# Design review: a minibinder against methylated-DNA--protein-cysteine methyltransferase

Target sequence: MPYEYTLMPSPVGQLTLVARNGRLGAILWENERANRVRLGELREANDSPVLLETERQLKEYFAGTRHQFELELDFWGTDFQKQVWQALLTIPFGETRSYSQIAQQIGKPKAVRAVGAANGRNPISIIAPCHRVIGASGGLTGFAGGLQAKQYLLALEGTGQAQLAF

Starting binder: MIEEDFEEAKRYIFEYAYDPEFSLLDVLDVLERELDRLEERYGDDPDFEYYKGEFDDIREEVLEIKKRQQ

Folding the sequences together gives this model.
């Protein structure tokens, strides 16, 4: 079965919203790196109920009126990847965590580099907030959506200046 | 110090490879990320191609370790 997708303009570029089995499965960046997110065949479906609702909530988020998403997510990955992605969902709007804090939270304090790799494989960008995870020095490099997108999302959430201040 | 950074990356990769809670894919994702980091920092180093080749050997060892774990 092909995955359904629709395209959505946003302040961080054109997003590709992907649904599988009536659940949100991916949000891809405009300049998405090949093989970062493993997906099957995509078919455009501009009337998909889950994608229409995802778009509505994302528009509210970008407008600053939504701080939490209420969507059913379909994470597809290894057991470890899913532990990391579930931990991302616990980071509140306006807060950040280090990779080390995520590793501790999931009970694998030695797994910092593996957490970083899983964070980079996050299939559902923005909603599973990988942009809220930063390096110990506050670095923004290595973000799948690019530095500008990460800076924009953090600034929208009221943490960008504190996180980028130096 | 490409040698030191390579040895550190290798150590983390094998620590994860021997840990049965990490799948083959989890370890290969770390390997790929560490190679990308080395290339970003040392891609112009005359020794980089030697160390990049070492990652092929590391990948084969990881495959064997995970095969024995099921």
């Amino acid at each position: 079965m092909p995955y359904e997708y629709t395209l959505m303009p946003s302040p961080v570029g054109q997003l590709t919203l992907v649904a599988r089995n009536g659940r949100l499965g991916a949000i891809l960046w405009e300049n998405e790196r090949a093989n970062r997110v493993r997906l099957g065949e995509l078919r455009e479906a501009n009337d998909s109920p889950v994608l229409l609702e995802t778009e509505r909530q994302l528009k509210e988020y970008f407008a600053g009126t939504r701080h939490q998403f209420e969507l059913e997510l379909d994470f597809w990955g290894t057991d470890f990847q899913k532990q990391v992605w579930q931990a991302l969902l616990t980071i509140p709007f306006g807060e950040t965590r280090s990779y080390s804090q995520i590793a501790q939270q999931i009970g694998k304090p030695k797994a910092v580099r593996a957490v970083g790799a899983a964070n980079g494989r996050n299939p559902i960008s923005i909603i599973a907030p990988c942009h809220r995870v930063i390096g110990a020095s506050g670095g923004l490099t290595g973000f799948a959506g690019g530095l500008q997108a990460k800076q924009y999302l953090l600034a929208l959430e009221g943490t960008g200046q504190a996180q980028l201040a130096f | 110090m490409i040698e030191e950074d390579f040895e550190e990356a290798k150590r983390y990769i094998f620590e994860y490879a021997y840990d049965p809670e990490f799948s083959l894919l989890d370890v290969l994702d770390v390997l790929e990320r560490e190679l990308d980091r080395l290339e970003e920092r040392y891609g112009d180093d005359p020794d980089f191609e030697y160390y990049k080749g070492e990652f092929d050997d590391i990948r084969e060892e990881v495959l064997e370790i995970k095969k024995r774990q099921q």

All structures described here, and every gain, loss or tie in binding, were computed rather than measured.

## 1. F22Y and E39R

Predicted binding after F22Y and E39R was far weaker than for the starting design, which remained the parent. Binder F22, in a loop, had rested against target F80, A111 and A114, while E39 in helix 2 had no steady target contact. The variant could not be placed reliably on the target. A tyrosine hydroxyl may suit that nonpolar patch poorly, but its effect was not separated from the charge reversal.

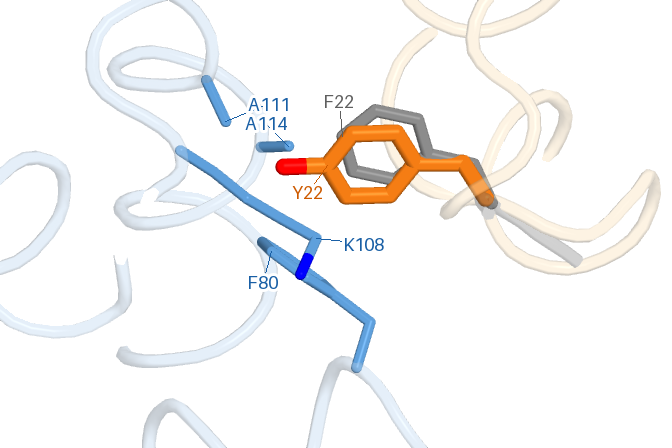
F22Y overlaid on the parent's pose, with the old side chain gray, the new one orange, and target F80, K108, A111 and A114 blue. In every panel, a dashed line is a polar contact in that particular model; only those that persist from model to model count as bonds in the text.

## 2. M1S and L25R

The M1S and L25R variant was predicted to bind more tightly than the parent. Binder position 1 had no lasting contact before or after. In helix 2, L25 had lain against target T78, and R25 kept that contact while also reaching target R38. The added packing may have outweighed the repulsion between the arginines, although neither change was tested alone. Both were carried forward in the new parent.

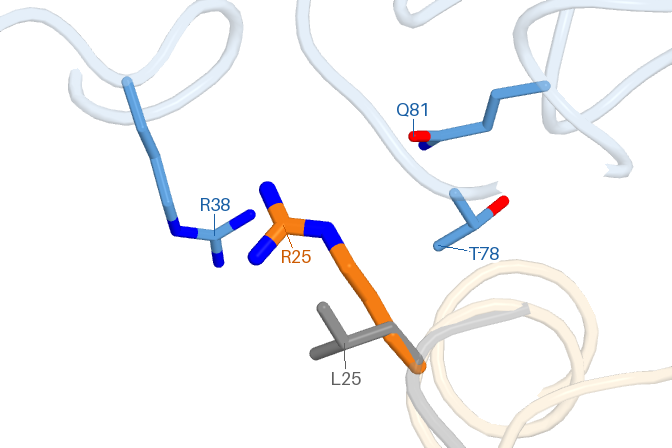
L25R beside target R38, T78 and Q81.

## 3. E21S and F22V

When E21S and F22V were introduced, modelled binding weakened sharply. In the binder's loop, E21 had formed a salt bridge with target K108, and F22 had touched target F80 and A111. No dependable binding arrangement emerged, and both changes were dropped. Serine lacks the charge and valine the reach of an aromatic ring, so either loss could have been responsible.

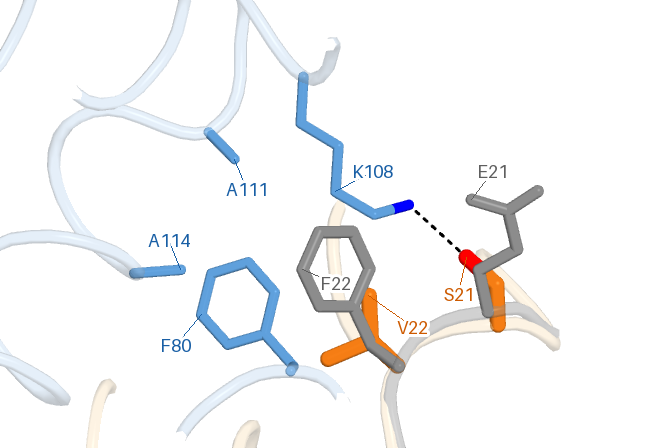
E21S and F22V near target F80, K108, A111 and A114.

## 4. Y12R and D26H

Predicted engagement of the target by the Y12R and D26H variant waned greatly, so the parent stood. Binder Y12 in helix 1 had leaned on target R113. D26 in helix 2 had hydrogen-bonded to target T78 and packed against T78 and F80. The variant's placement was uncertain, but R12 may have repelled target R113, and histidine may have fitted poorly in the aspartate's space.

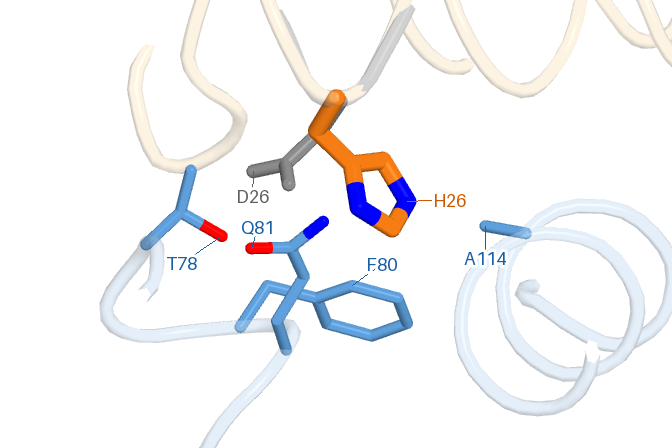
D26H overlaid on the parent's pose, near target T78, F80, Q81 and A114.

## 5. E8K and E34Q

With E8K and E34Q, the complex was expected to be far less stable, and neither was kept. Binder E8 in helix 1 and E34 in helix 2 had both formed salt bridges with target R113. No reliable model of the new contacts emerged. Reversing one charge and neutralizing the other probably left that arginine without an acidic partner.

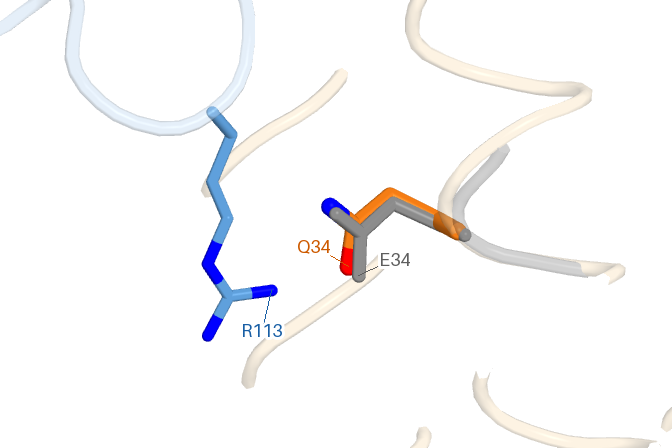
E34Q overlaid on the parent's pose beside target R113.

## 6. E34L

Computed binding after E34L alone was far weaker, and the change was discarded. Binder E34 had both packed against target R113 and paired with its charge, whereas the variant found no clear position on the target. Leucine can supply packing but no charge, which suggested that the salt bridge mattered.

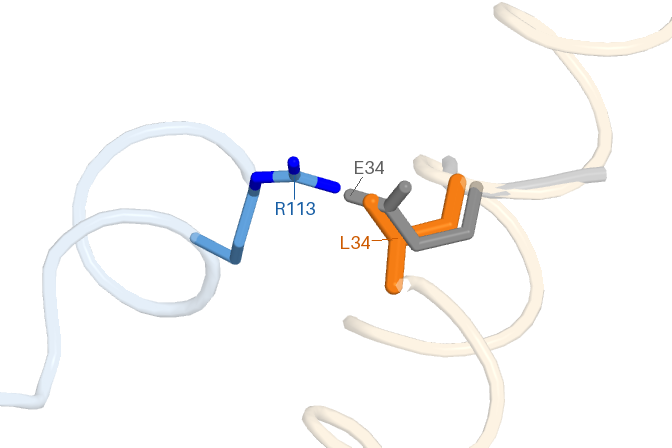
E34L superimposed on the parent's pose, with target R113.

## 7. Y16R and R25E

The Y16R and R25E variant was predicted to bind far less tightly than the parent, which was retained. Binder Y16 in helix 1 had hydrogen-bonded to the target backbone at K110 and R113 and lain against A111, R113 and A114. Binder R25 had touched target R38 and T78. The new contacts could not be trusted, but an arginine at position 16 would plausibly be unwelcome beside target K110 and R113.

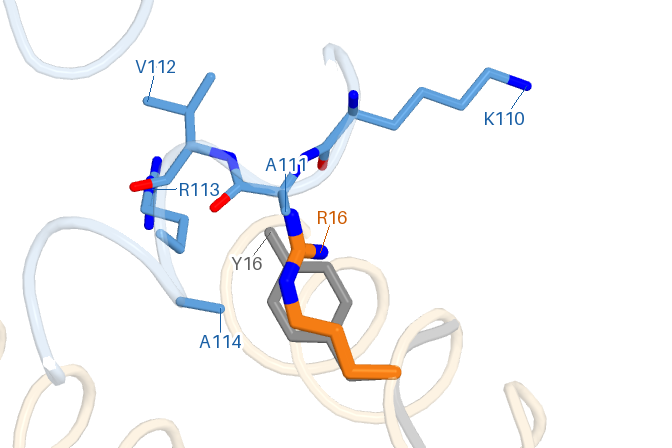
Y16R overlaid on the parent's pose along target K110 to A114.

## 8. D26L

Introducing D26L weakened predicted binding severely, and the parent stayed. Binder D26 had sat against target T78 and F80, with a hydrogen bond to T78, while the variant had no well-defined placement. Leucine is bulkier and its side chain cannot form that bond, so this position appeared to need more than nonpolar contact.

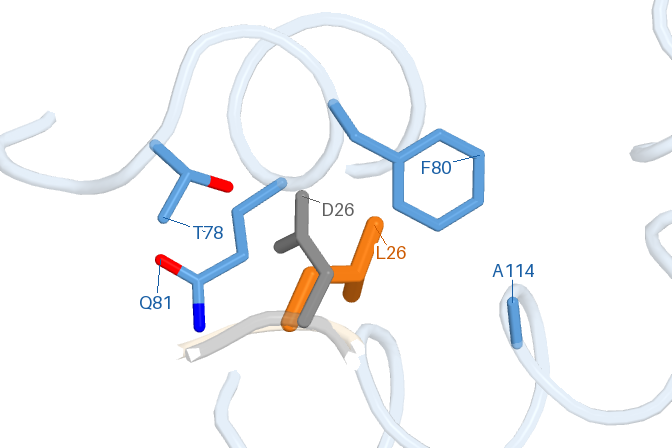
D26L superimposed on the parent's pose, with target T78, F80, Q81 and A114.

## 9. E34I

Modelled engagement by the E34I variant fell steeply, and it was set aside. Isoleucine could not replace the salt bridge from binder E34 to target R113, and no convincing complex emerged. Its branched side chain also suits helices less well, but helix-friendly leucine had fared similarly, making the lost charge the likelier cause.

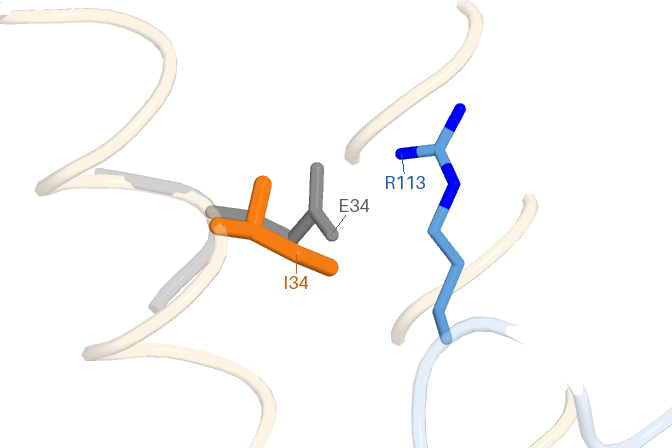
E34I overlaid on the parent's pose next to target R113.

## 10. Y16L and R25E

With Y16L and R25E, the complex was predicted to be about as stable as before, so the parent was kept. Binder L16 only grazed target A114, giving up the tyrosine's backbone hydrogen bonds, but binder Y12 gained bonds to the target backbone at K110, R113 and A114. Binder E25 stayed against target T78, formed a salt bridge with R38 and hydrogen-bonded to Q81, while binder V30 lost contact with target R113.

The new bonds may have offset the loss of Y16. This design differed from variant 7 only at position 16, so leucine was tolerated much better than arginine in this background.

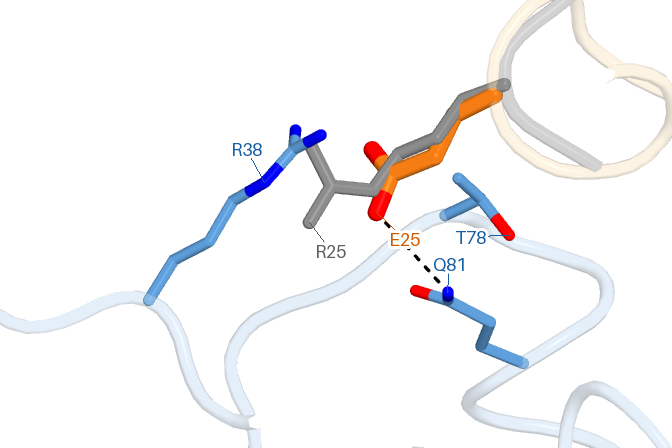
R25E beside target R38, T78 and Q81.

## 11. Y16H

Predicted binding after Y16H was far weaker, and the change was not kept. The histidine only brushed target K110, A111 and A114, losing the tyrosine's packing and hydrogen bonds. Binder Y12 gained bonds to the target backbone at R113 and A114, binder F22 reached target K108, and binder V30 lost contact with target R113. Unlike in variant 10, there was no replacement bond to target K110 and no salt bridge from binder position 25, either of which might explain the difference.

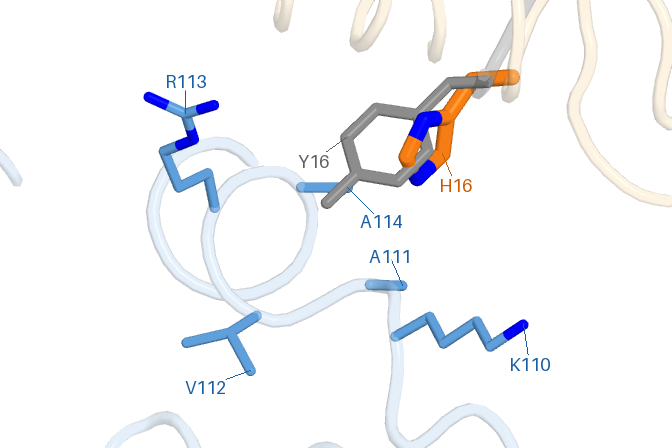
Y16H along target K110 to A114.

## 12. S23N and D29E

The S23N and D29E variant was computed to bind far less tightly than the parent and was dropped. Binder S23 in the loop had scarcely met target T78, whereas D29 in helix 2 had a hydrogen bond to target Q81 and a salt bridge with R121. The variant's position was unresolved. Glutamate keeps the charge, so its extra length may have upset the geometry, though S23N could also have contributed.

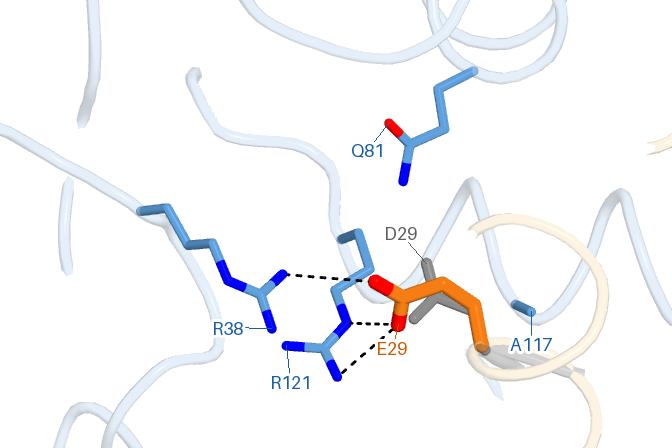
D29E among target R38, Q81, A117 and R121.

## 13. E8L and S23I

When E8L and S23I were introduced, expected binding weakened greatly, leaving the parent in place. E8L removed an acid that had paired with target R113, and S23I put a branched, nonpolar side chain in the binder's loop near target T78. Without a reliable model of the complex, the contacts could not show which change did the damage.

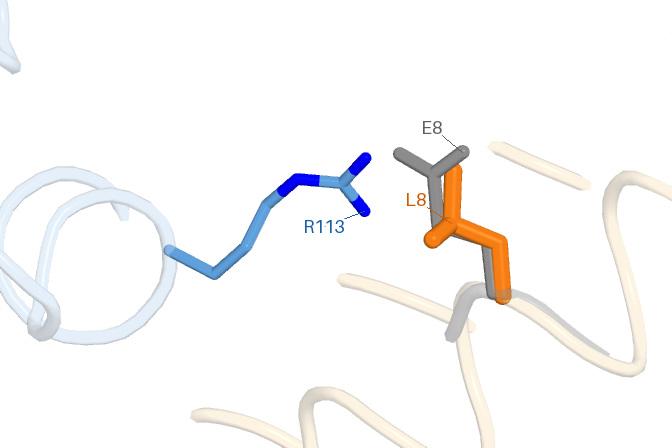
E8L overlaid on the parent's pose beside target R113.

## 14. R33Y

Predicted engagement of the target by the R33Y variant intensified. Binder R33 in helix 2 had rested on target G116 and A117. Y33 kept both contacts and added packing against target R113, although binder V30 lost its own contact with that residue. A flat ring probably suited the surface left open by glycine and alanine, and removing a positive charge near target R113 may also have helped. This variant became the parent, carrying M1S, L25R and R33Y.

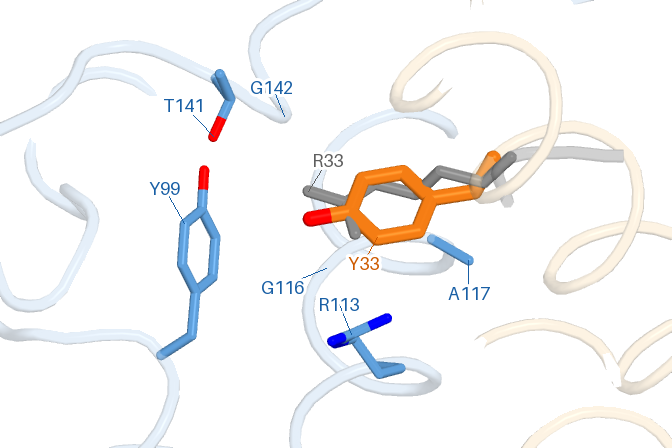
R33Y with target Y99, R113, G116, A117, T141 and G142.

## 15. F22W and D26H

With F22W and D26H, the modelled complex was far less stable, and neither was adopted. Binder W22 still met target F80, A111 and A114, and H26 kept the hydrogen bond to target T78 and the packing against T78 and F80. Binder Y16 gained a bond to the backbone of target A114, binder V30 regained target R113, and binder D29 stopped packing against target R121. These modest shifts did not explain so large a loss.

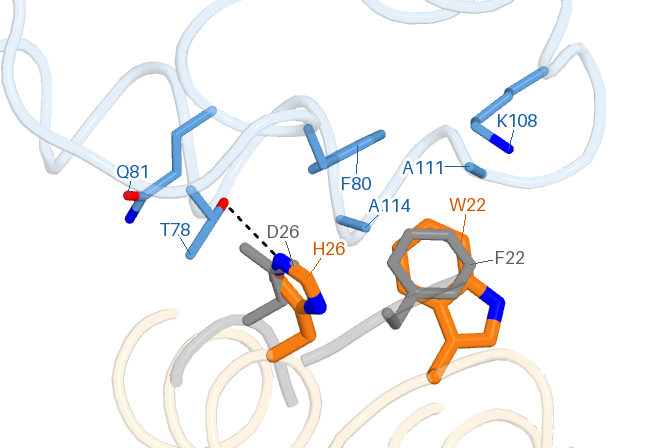
F22W and D26H near target T78, F80, Q81, K108, A111 and A114.

## 16. F22Y and R37W

Computed binding after F22Y and R37W was weaker, so the parent stood. Binder Y22 touched target F80 but no longer A111 or A114. In helix 2, W37 met target T141, whereas R37 had lain against the like-charged target R113. Binder Y33 also lost its contact with that arginine. The lost packing may have outweighed any relief of repulsion, but the two changes were not separated.

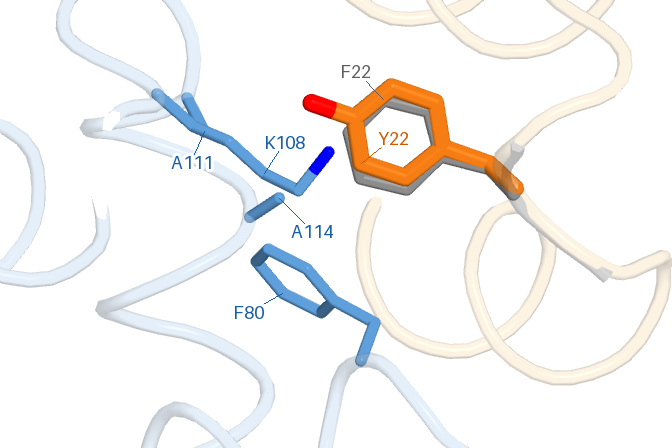
F22Y near target F80, K108, A111 and A114.

## 17. Y16F

The Y16F variant was predicted to bind far less tightly than the parent and was discarded. Binder F16 still lay against target A111 and A114 but lost the hydrogen bond to the K110 backbone and the contact with R113. Binder F22 also lost target A114. Since only the hydroxyl was removed, it probably anchored the ring and helped seat the neighboring loop.

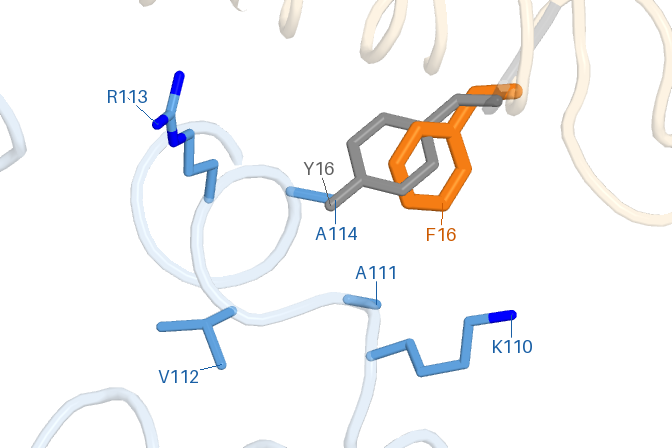
Y16F along target K110 to A114.

## 18. E8S

Introducing E8S left predicted binding about the same, and the parent was retained. Binder E8 had formed a salt bridge with target R113, which S8 hardly reached. That bridge appeared dispensable here, perhaps because binder E34 still supplied an acid. The losses in variants 5 and 13 may therefore have come from the accompanying changes, or from lysine and leucine specifically.

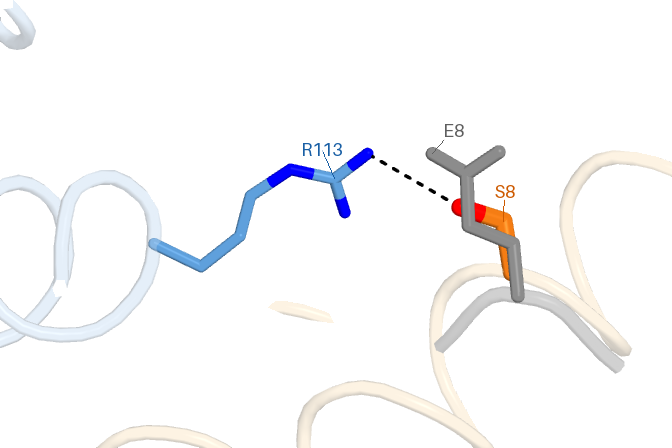
E8S beside target R113.

## The final design and what the target favored

The best design was variant 14, carrying M1S, L25R and R33Y. It was predicted to bind far better than the starting design, with a confidently modelled interface.

Final binder: SIEEDFEEAKRYIFEYAYDPEFSLRDVLDVLEYELDRLEERYGDDPDFEYYKGEFDDIREEVLEIKKRQQ

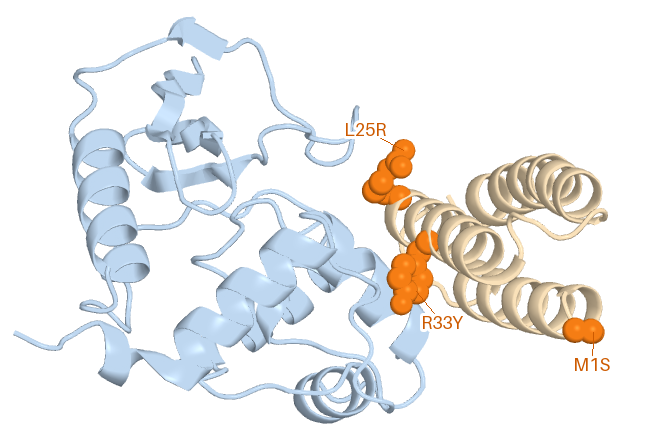
The final complex, with the target pale blue, the binder pale orange, and side chains that differ from the start as orange spheres.

The predictions favored an acidic binder face with aromatic anchors against this basic site. Binder position 34 needed glutamate opposite target R113, while the acid at position 8 could give way to serine. Aspartate was favored at binder 26, against target T78 and F80, and less certainly at 29, against target Q81 and R121. Binder E21, E32 and D36 formed further salt bridges with target K108, R121 and R33, respectively, though none was tested alone.

Among the anchors, the predictions favored tyrosine at binder 16 to bond with the backbone of target K110, and tyrosine at 33 to cover target R113, G116 and A117. Phenylalanine fared best at binder 22, over target F80, A111 and A114, although its replacements always came with another change. Arginine at binder 25 accompanied a gain despite lying near target R38.

The changes to avoid, by these predictions, were nonpolar replacements at binder 26 or 34, probably any resizing of F22 or new positive charge on helix 1 facing target R113, and removal of Y16 without compensating polar contacts.